Designing an antibody against YbgC

The target was the bacterial acyl-CoA thioester hydrolase YbgC: MNKNIIKKKIYYHDTDAGGVVYYANYLKYFEEGRTQYFETKGIFTEELLKEGIAFVVAKAEIEYKKPVRYKESIDIITGIEEIRNSSVVFYQEVFKGKNLCCRARIVVVCVNKNMKPIRIPEQIKKLWRALE

The starting antibody Fv, with heavy (HC) and light (LC) chains each numbered sequentially: VH: EVQLVESGGGVVQPGGSLRLSCAVSGFNVSDYYMHWVRQAPGKGLDWVSLIDPDEGDTYYADSVKGRFTISRDSSKNSLYLQMNSLRTEDTALYYCAKEKPSTQNTPINALDIWGQGTMVTVSS VL: DIQMTQSPSSLSASVGDRVTITCRASQSIRYDLNWYQQKPGKAPKLLIYVTSKLQSGVPSRFSGSGSGTDFTLTISSLQPEDFATYYCQQGHLLPFTFGPGTKVDIK

The two are predicted to dock like this:
Amino acid sequence: MNKNIIKKKIYYHDTDAGGVVYYANYLKYFEEGRTQYFETKGIFTEELLKEGIAFVVAKAEIEYKKPVRYKESIDIITGIEEIRNSSVVFYQEVFKGKNLCCRARIVVVCVNKNMKPIRIPEQIKKLWRALE
Amino acid sequence: EVQLVESGGGVVQPGGSLRLSCAVSGFNVSDYYMHWVRQAPGKGLDWVSLIDPDEGDTYYADSVKGRFTISRDSSKNSLYLQMNSLRTEDTALYYCAKEKPSTQNTPINALDIWGQGTMVTVSS
Amino acid sequence: DIQMTQSPSSLSASVGDRVTITCRASQSIRYDLNWYQQKPGKAPKLLIYVTSKLQSGVPSRFSGSGSGTDFTLTISSLQPEDFATYYCQQGHLLPFTFGPGTKVDIK
């Protein structure tokens, strides 16, 4: 039941020529959501990098349901669907009010400096499983 | 004291119209997601409509879309359901309900305060 | 739309019994499952929200569990006042949908 919600207002730089959020920008919103999810659990990217640890996206499955327009406000929801030995599956969603606008299943892999998969440290797994 | 009191139910012929009201006490009707949920006699619960607290965006079940209109009036602290083109399958006890506020970590979408309902009967 | 089913449709139990009611969603709703109690002639009352969180004022003998598509409501020791119909509801996606209900009768 561990989820994180980021609220964001849409500005011109988020939109394409048609006046809606450019489809690729949802990936950026999802990255921000995952970063904040880590930080709420005490996990910081720069500290991981010092230890030779990074999380990289291996797969993203994205469904675009409804457009989002300039000056609209959205909720970016991030949660963990599954924790594996060397990867974690996130579910991420964008809502405008009660309308689902975008939904994603994103697989991130724990890697070393050589971009080779490594086991997720048990300390990190414990922090993700901690009761809120 | 928090209270929701529905009114405006009655007996109407198919194709008719009816306006339900929900008087809200103990909180501001515009501060929360507000819902209508109905229950046909001897049957289960059927979500009908909701209205957004800030911008007032409205949402409807497919079975009522285009026929029902949810609205609110902050000055009277009331929620309304305008029902047009009524059908026999709309016969039900209609509840007004308040959505429980979401936490930072989880959208909840649960209804924590309910009225006692107002009966709508659509028959010829 | 996400269809919700419940099992059993009705049951009879004695005071003090452990009662388990199941709810199943037609697709994953993760943890977005709420439970309501409804007594005859009364409005539904929220018991449990987000799978397992107990609503204020609800006795601790009520508990919920599950994830994804399969959920349970448990009453650890049935009391006379628990004689009611219980509904699950998914709060994952519009339209929010309810299960058909489980009626709990005293044996």
């Amino acid at each position: 039941m561990n989820k994180n919600i980021i609220k964001k207002k849409i500005y011109y730089h988020d939109t394409d020529a048609g006046g809606v959020v450019y489809y690729a920008n949802y990936l950026k919103y999802f990255e921000e959501g995952r970063t904040q999810y880590f930080e709420t659990k005490g996990i910081f990217t720069e500290e991981l990098l010092k230890e030779g640890i990074a999380f990289v996206v291996a797969k993203a499955e994205i469904e675009y349901k409804k457009p989002v327009r300039y000056k609209e406000s959205i909720d970016i929801i991030t949660g963990i669907e599954e924790i594996r030995n060397s990867s974690v599956v996130f579910y991420q969603e964008v809502f405008k009010g009660k309308n689902l606008c975008c939904r994603a299943r994103i697989v991130v892999v724990c890697v070393n400096k050589n971009m080779k998969p490594i086991r997720i440290p048990e300390q990190i797994k414990k922090l993700w499983r901690a009761l809120e | 004291e928090v209270q929701l009191v529905e009114s405006g139910g009655g007996v109407v012929q198919p194709g008719g119209s009816l306006r339900l009201s929900c008087a809200v006490s103990g909180f501001n009707v515009s501060d929360y997601y507000m819902h209508w949920v109905r229950q046909a006699p001897g049957k289960g619960l059927d979500w009908v409509s909701l209205i957004d607290p800030d911008e007032g965006d409205t949402y409807y079940a497919d079975s009522v879309k285009g026929r029902f209109t949810i609205s609110r009036d902050s000055s009277k602290n009331s929620l309304y359901l305008q029902m047009n083109s009524l059908r026999t399958e709309d016969t039900a006890l209609y509840y007004c309900a308040k959505e429980k506020p979401s936490t930072q970590n989880t959208p909840i979408n649960a209804l924590d305060i309910w009225g006692q309902g107002t009966m709508v009967t659509v028959s010829s | 739309d996400i269809q919700m089913t419940q099992s059993p449709s009705s049951l009879s139990a004695s005071v003090g019994d452990r009662v388990t009611i199941t709810c199943r969603a037609s697709q994953s709703i993760r943890y977005d499952l709420n439970w309501y109690q409804q007594k005859p002639g009364k409005a539904p009352k929220l018991l449990i929200y987000v799978t397992s969180k107990l609503q204020s004022g609800v006795p601790s003998r009520f508990s919920g569990s599950g994830s994804g598509t399969d959920f349970t409501l448990t009453i650890s020791s049935l009391q006379p006042e628990d004689f009611a119909t219980y509904y699950c509801q998914q709060g994952h996606l519009l339209p929010f949908t309810f299960g058909p209900g489980t009626k709990v009768d005293i044996k």

Every structure here was computed, and every statement about binding comes from a prediction of the interface, not a measurement.

The first trial changed HC Pro107 to Phe in CDR-H3 and LC Asp32 to Tyr in CDR-L1. Predicted affinity rose. Proline had touched only the target's Ile5, whereas the larger ring also reached Asp75, Ile77 and Phe95, a mostly hydrophobic patch. Tyr32 gave up a salt bridge to target Lys3 and merely grazed Ile77 and Glu93. The pair became the running best.

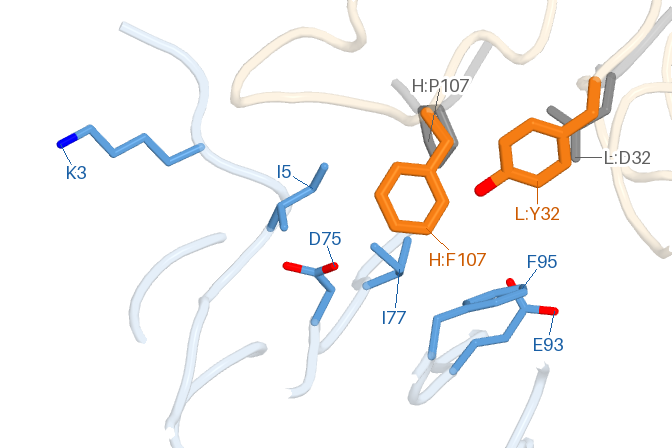
HC Pro107 to Phe and LC Asp32 to Tyr near target Lys3, Ile5, Ile77 and Phe95, with old side chains gray, new ones orange and target residues blue. The close-ups each come from a single predicted structure, whose polar contacts are dashed; the text follows the consensus of the predictions, so the two can differ.

Next, in CDR-H3, we tried HC Gln104 to Arg with HC Asn105 to Thr. This was predicted to weaken binding. Position 104 touched the target only lightly either way, while position 105 traded contact with target Asn2 for a brush against Lys3. Neither was kept.

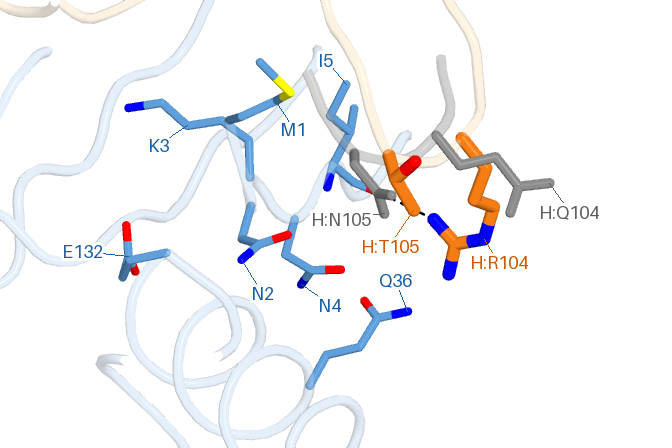
HC Gln104 to Arg and HC Asn105 to Thr near target Asn2, Lys3, Ile5 and Gln36.

Trial three combined LC Arg30 to Leu with LC Tyr32 back to Asp, both in CDR-L1, and predicted affinity was higher. Leucine lost arginine's salt bridge to target Glu81 but still rested against that residue and Tyr91. Asp32 recovered its bridge to target Lys3. Over in CDR-H3, Gln104 and Asn105 gained hydrogen bonds to target Gln36 and Asn2. We cannot divide the credit, but the running best now carried HC Phe107 and LC Leu30, with Asp32 restored.

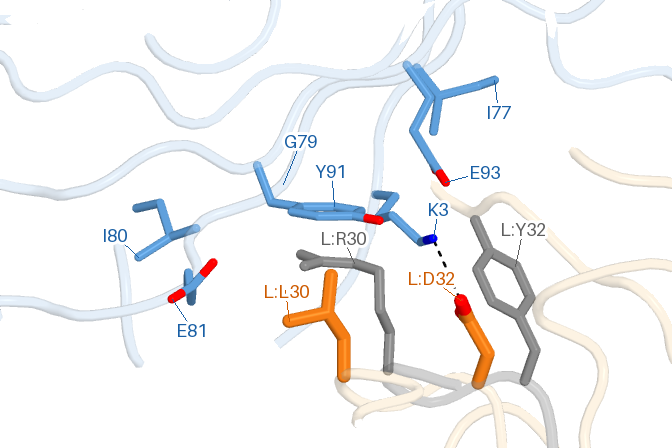
LC Arg30 to Leu and LC Tyr32 to Asp near target Lys3, Glu81 and Tyr91.

With HC Gln104 to Ser and LC Asp32 to Gln, trial four was expected to be a much weaker binder. Gln104 had hydrogen-bonded to Gln36 on a target helix, and Asp32 had paired with target Lys3. Serine is shorter and glutamine uncharged, so both links may have suffered, but the modelled complex was too uncertain to say.

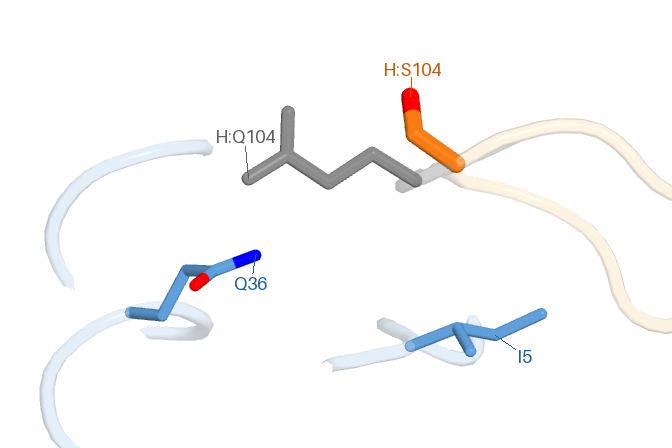
HC Gln104 to Ser with target Ile5 and Gln36.

Trial five made HC Phe107 to Ile and LC Tyr31 to His. Predicted affinity fell sharply. Of the target's Lys3, Ile5 and Ile77, the smaller Ile107 kept only Ile5. In CDR-L1, Tyr31 had lain along the target's N-terminus and hydrogen-bonded to the Ile80 backbone; histidine touched Leu131 instead. HC Gln104 lost its contacts too.

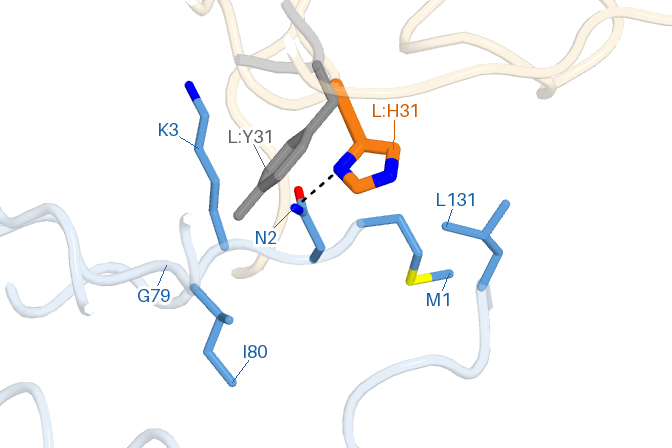
LC Tyr31 to His near target Met1, Lys3, Ile80 and Leu131.

Then came HC Tyr59 to Asp in CDR-H2 and LC Leu94 to Val in CDR-L3, which were predicted to weaken binding greatly. Both positions flanked Lys98, on a target loop. Tyr59 had leaned on that lysine and hydrogen-bonded to its backbone, while aspartate hardly reached it. Valine stayed in contact, so I suspect the missing tyrosine: an opposite charge helps little if it falls short.

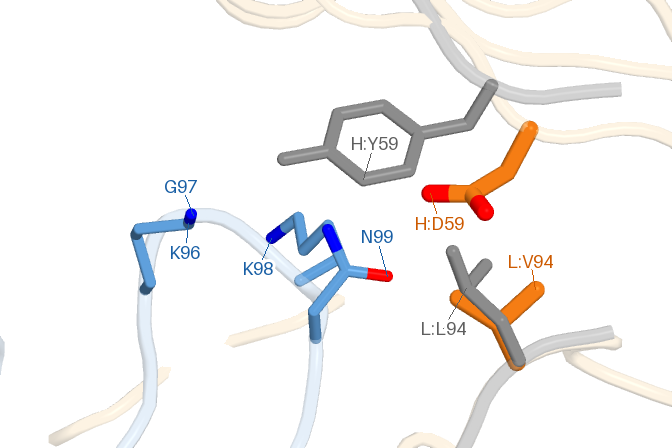
HC Tyr59 to Asp and LC Leu94 to Val near target Lys98 and Asn99.

Trial seven was a single substitution in CDR-L2, LC Lys53 to Leu. Predicted affinity was essentially unchanged. The lysine had formed a salt bridge with Glu132, the target's last residue, and leucine made no lasting contact. A bridge to a chain end, probably mobile and wet, may be worth little. The running best kept lysine.

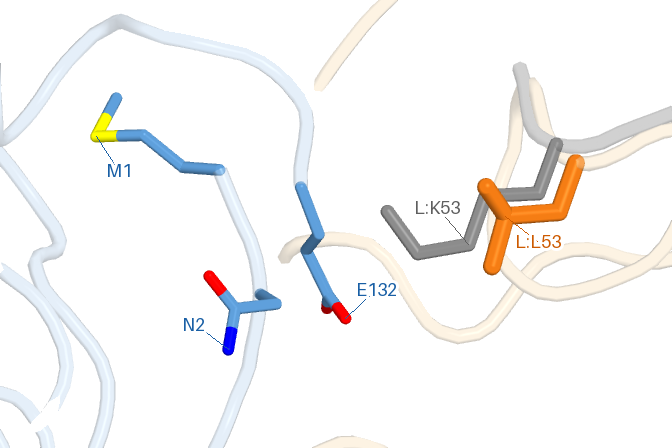
LC Lys53 to Leu near target Asn2 and Glu132.

In trial eight, HC Tyr33 to Trp and HC Thr106 to Gln gave a far lower predicted affinity. The CDR-H1 tryptophan still met target Lys98 and added Gly97. In CDR-H3, however, Thr106 had made a backbone hydrogen bond with target Lys3, and glutamine bonded to Asn2 instead. HC Gln104 also let go of target Ile5 and Gln36, suggesting that the loop had shifted.

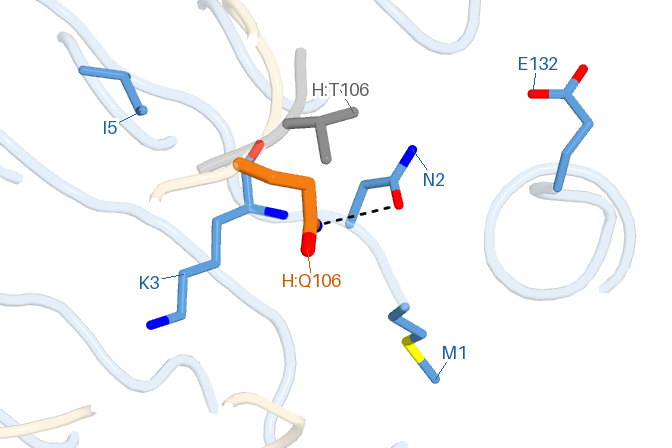
HC Thr106 to Gln near target Asn2, Lys3 and Ile5.

Trial nine paired HC Thr106 to Arg with LC Lys53 to Tyr, and the result was expected to bind much more weakly. Arginine also swapped the backbone bond with target Lys3 for a bond to Asn2, while tyrosine only skimmed target Asn2 and Glu132. Since losing Lys53 alone had mattered little, position 106 is the likelier cause. Perhaps compact, branched threonine holds the backbone in shape.

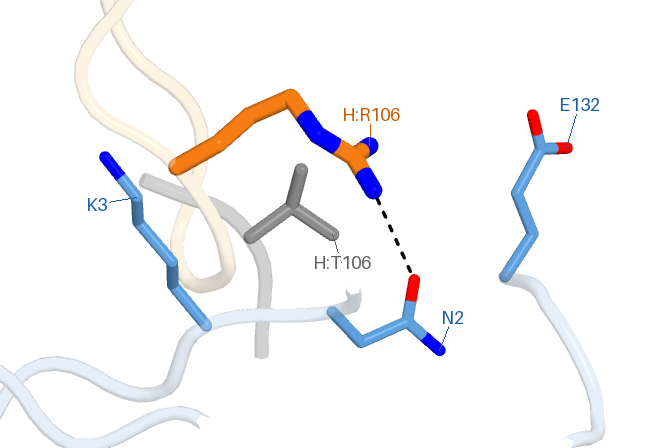
HC Thr106 to Arg near target Asn2, Lys3 and Glu132.

For trial ten, the substitutions were HC Asn105 to His and LC Asp32 to Gln. Predicted affinity fell a long way. Histidine still touched target Thr40, but the backbone bond to Asn2 disappeared. Neutral Gln32 could not replace the salt bridge to target Lys3, and HC Phe107 lost its backbone bond to that same lysine.

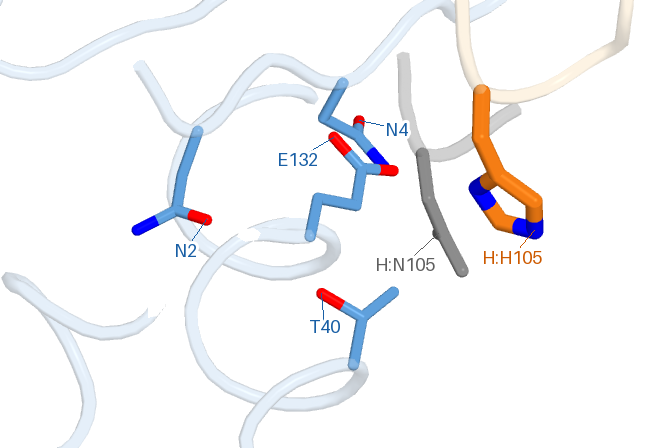
HC Asn105 to His near target Asn2 and Thr40.

Trial eleven changed LC Asp32 to Ser and, in CDR-L3, LC His92 to Arg. Together they were predicted to weaken binding severely. Serine abandoned target Lys3. His92 had rested on target Tyr91; arginine gained a salt bridge to Glu93 but sat near the target's Arg103, where repulsion may have offset the gain.

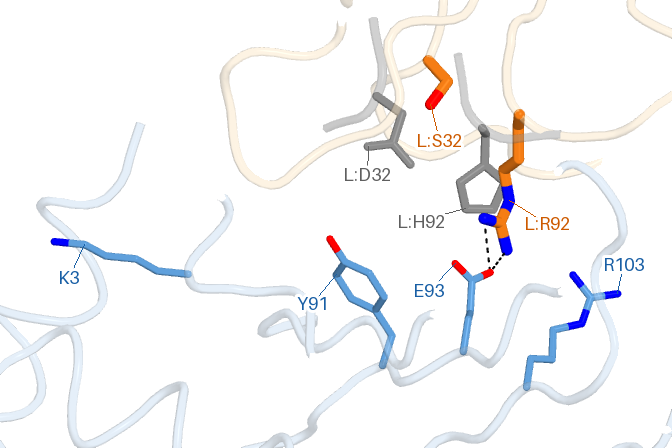
LC Asp32 to Ser and LC His92 to Arg near target Lys3, Tyr91, Glu93 and Arg103.

We then tried HC Phe107 to Leu with LC Leu93 to Tyr, and predicted affinity was much lower. In CDR-L3, tyrosine preserved leucine's contacts with target Phe95 and Leu100 and added hydrogen bonds to Tyr91, Glu93 and Arg103. Yet Leu107 scarcely met the target's Lys3, Ile5 and Ile77, and neighboring CDR-H3 bonds vanished. Notice that new hydrogen bonds need not make up for losses elsewhere.

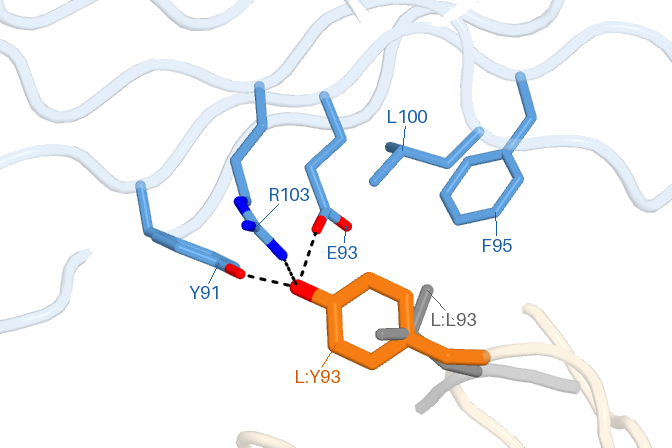
LC Leu93 to Tyr near target Tyr91, Glu93, Phe95, Leu100 and Arg103.

Trial thirteen changed only LC Tyr31 to Ile. Predicted affinity dropped steeply. Isoleucine still touched target Met1 and Asn2, but lost Lys3 and, lacking a hydroxyl, the bond to the Ile80 backbone. HC Gln104 and Asn105 lost contacts as well. Tyrosine may therefore steady the target's N-terminus where CDR-H3 meets it.

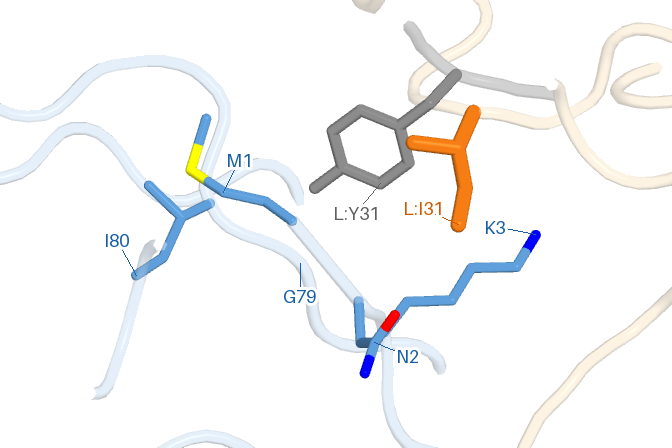
LC Tyr31 to Ile near target Met1, Asn2, Lys3 and Ile80.

Trial fourteen took HC Asn105 to Thr on its own, and this was predicted to strengthen binding. Threonine kept the same backbone bond to target Asn2 and contact with Thr40, while HC Gln104 actually lost its hydrogen bond to target Gln36. The contacts do not explain the gain. It casts suspicion on Arg104 in trial two, although the light chain differed then. Thr105 joined the running best.

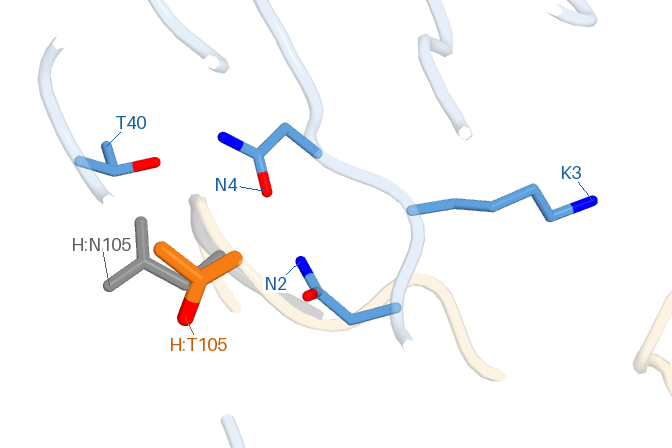
HC Asn105 to Thr near target Asn2 and Thr40.

In trial fifteen, HC Thr106 to Lys and HC Phe107 to Trp produced what was expected to be a far weaker binder. Lysine found a salt bridge to target Glu132, and tryptophan spread across Ile5, Asp75, Ile77 and Phe95. But both positions lost their backbone bonds to target Lys3, and HC Thr105 left Asn2 and Thr40 to bond there instead, as though the loop had slipped out of register.

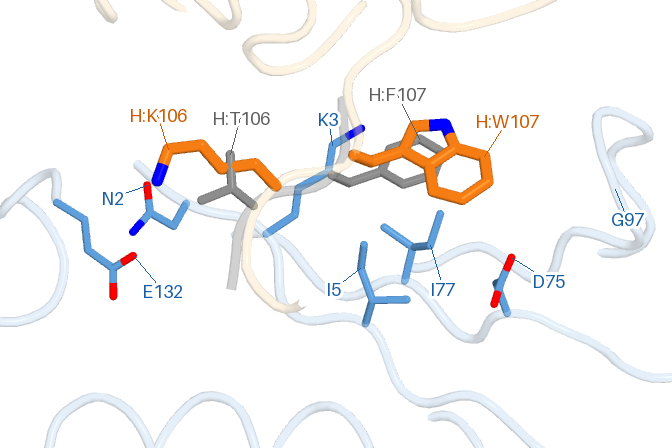
HC Thr106 to Lys and HC Phe107 to Trp near target Lys3, Ile5, Ile77 and Glu132.

So the best design overall came from trial fourteen, carrying HC Asn105 to Thr, HC Pro107 to Phe and LC Arg30 to Leu. Its interface was modelled with confidence, and its predicted affinity was far higher than at the start.

Here is its sequence: VH: EVQLVESGGGVVQPGGSLRLSCAVSGFNVSDYYMHWVRQAPGKGLDWVSLIDPDEGDTYYADSVKGRFTISRDSSKNSLYLQMNSLRTEDTALYYCAKEKPSTQTTFINALDIWGQGTMVTVSS VL: DIQMTQSPSSLSASVGDRVTITCRASQSILYDLNWYQQKPGKAPKLLIYVTSKLQSGVPSRFSGSGSGTDFTLTISSLQPEDFATYYCQQGHLLPFTFGPGTKVDIK

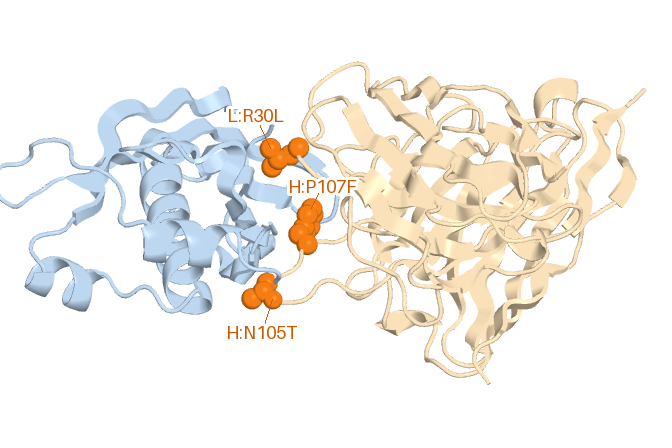
The final complex, with the target pale blue, the binder pale orange and side chains that differ from the start as orange spheres.

What does this target want? The predictions favored HC residues 104 to 107 lying along its N-terminal stretch, backbone to backbone, with glutamine at 104, compact threonines at 105 and 106, and phenylalanine at 107 against target Ile5 and Ile77. They favored an acidic LC Asp32 for target Lys3, the ring and hydroxyl of LC Tyr31 beside it, and nonpolar LC Leu30 and Leu93 against target Tyr91 and Phe95 respectively. Target Lys98 stayed cradled by HC Tyr33, Leu50 and Tyr59 and LC Leu94, with HC Glu99 supplying the opposite charge and HC Asn109 a hydrogen bond.

The predictions argued against losing LC Tyr31. With less certainty, because these came in pairs, they also disfavored long side chains at HC 106, aliphatic or bulkier replacements for HC Phe107, a short residue at HC 59 and a neutral one at LC 32. Above all, they did not favor buying extra contacts at the cost of the grip on the target's N-terminus.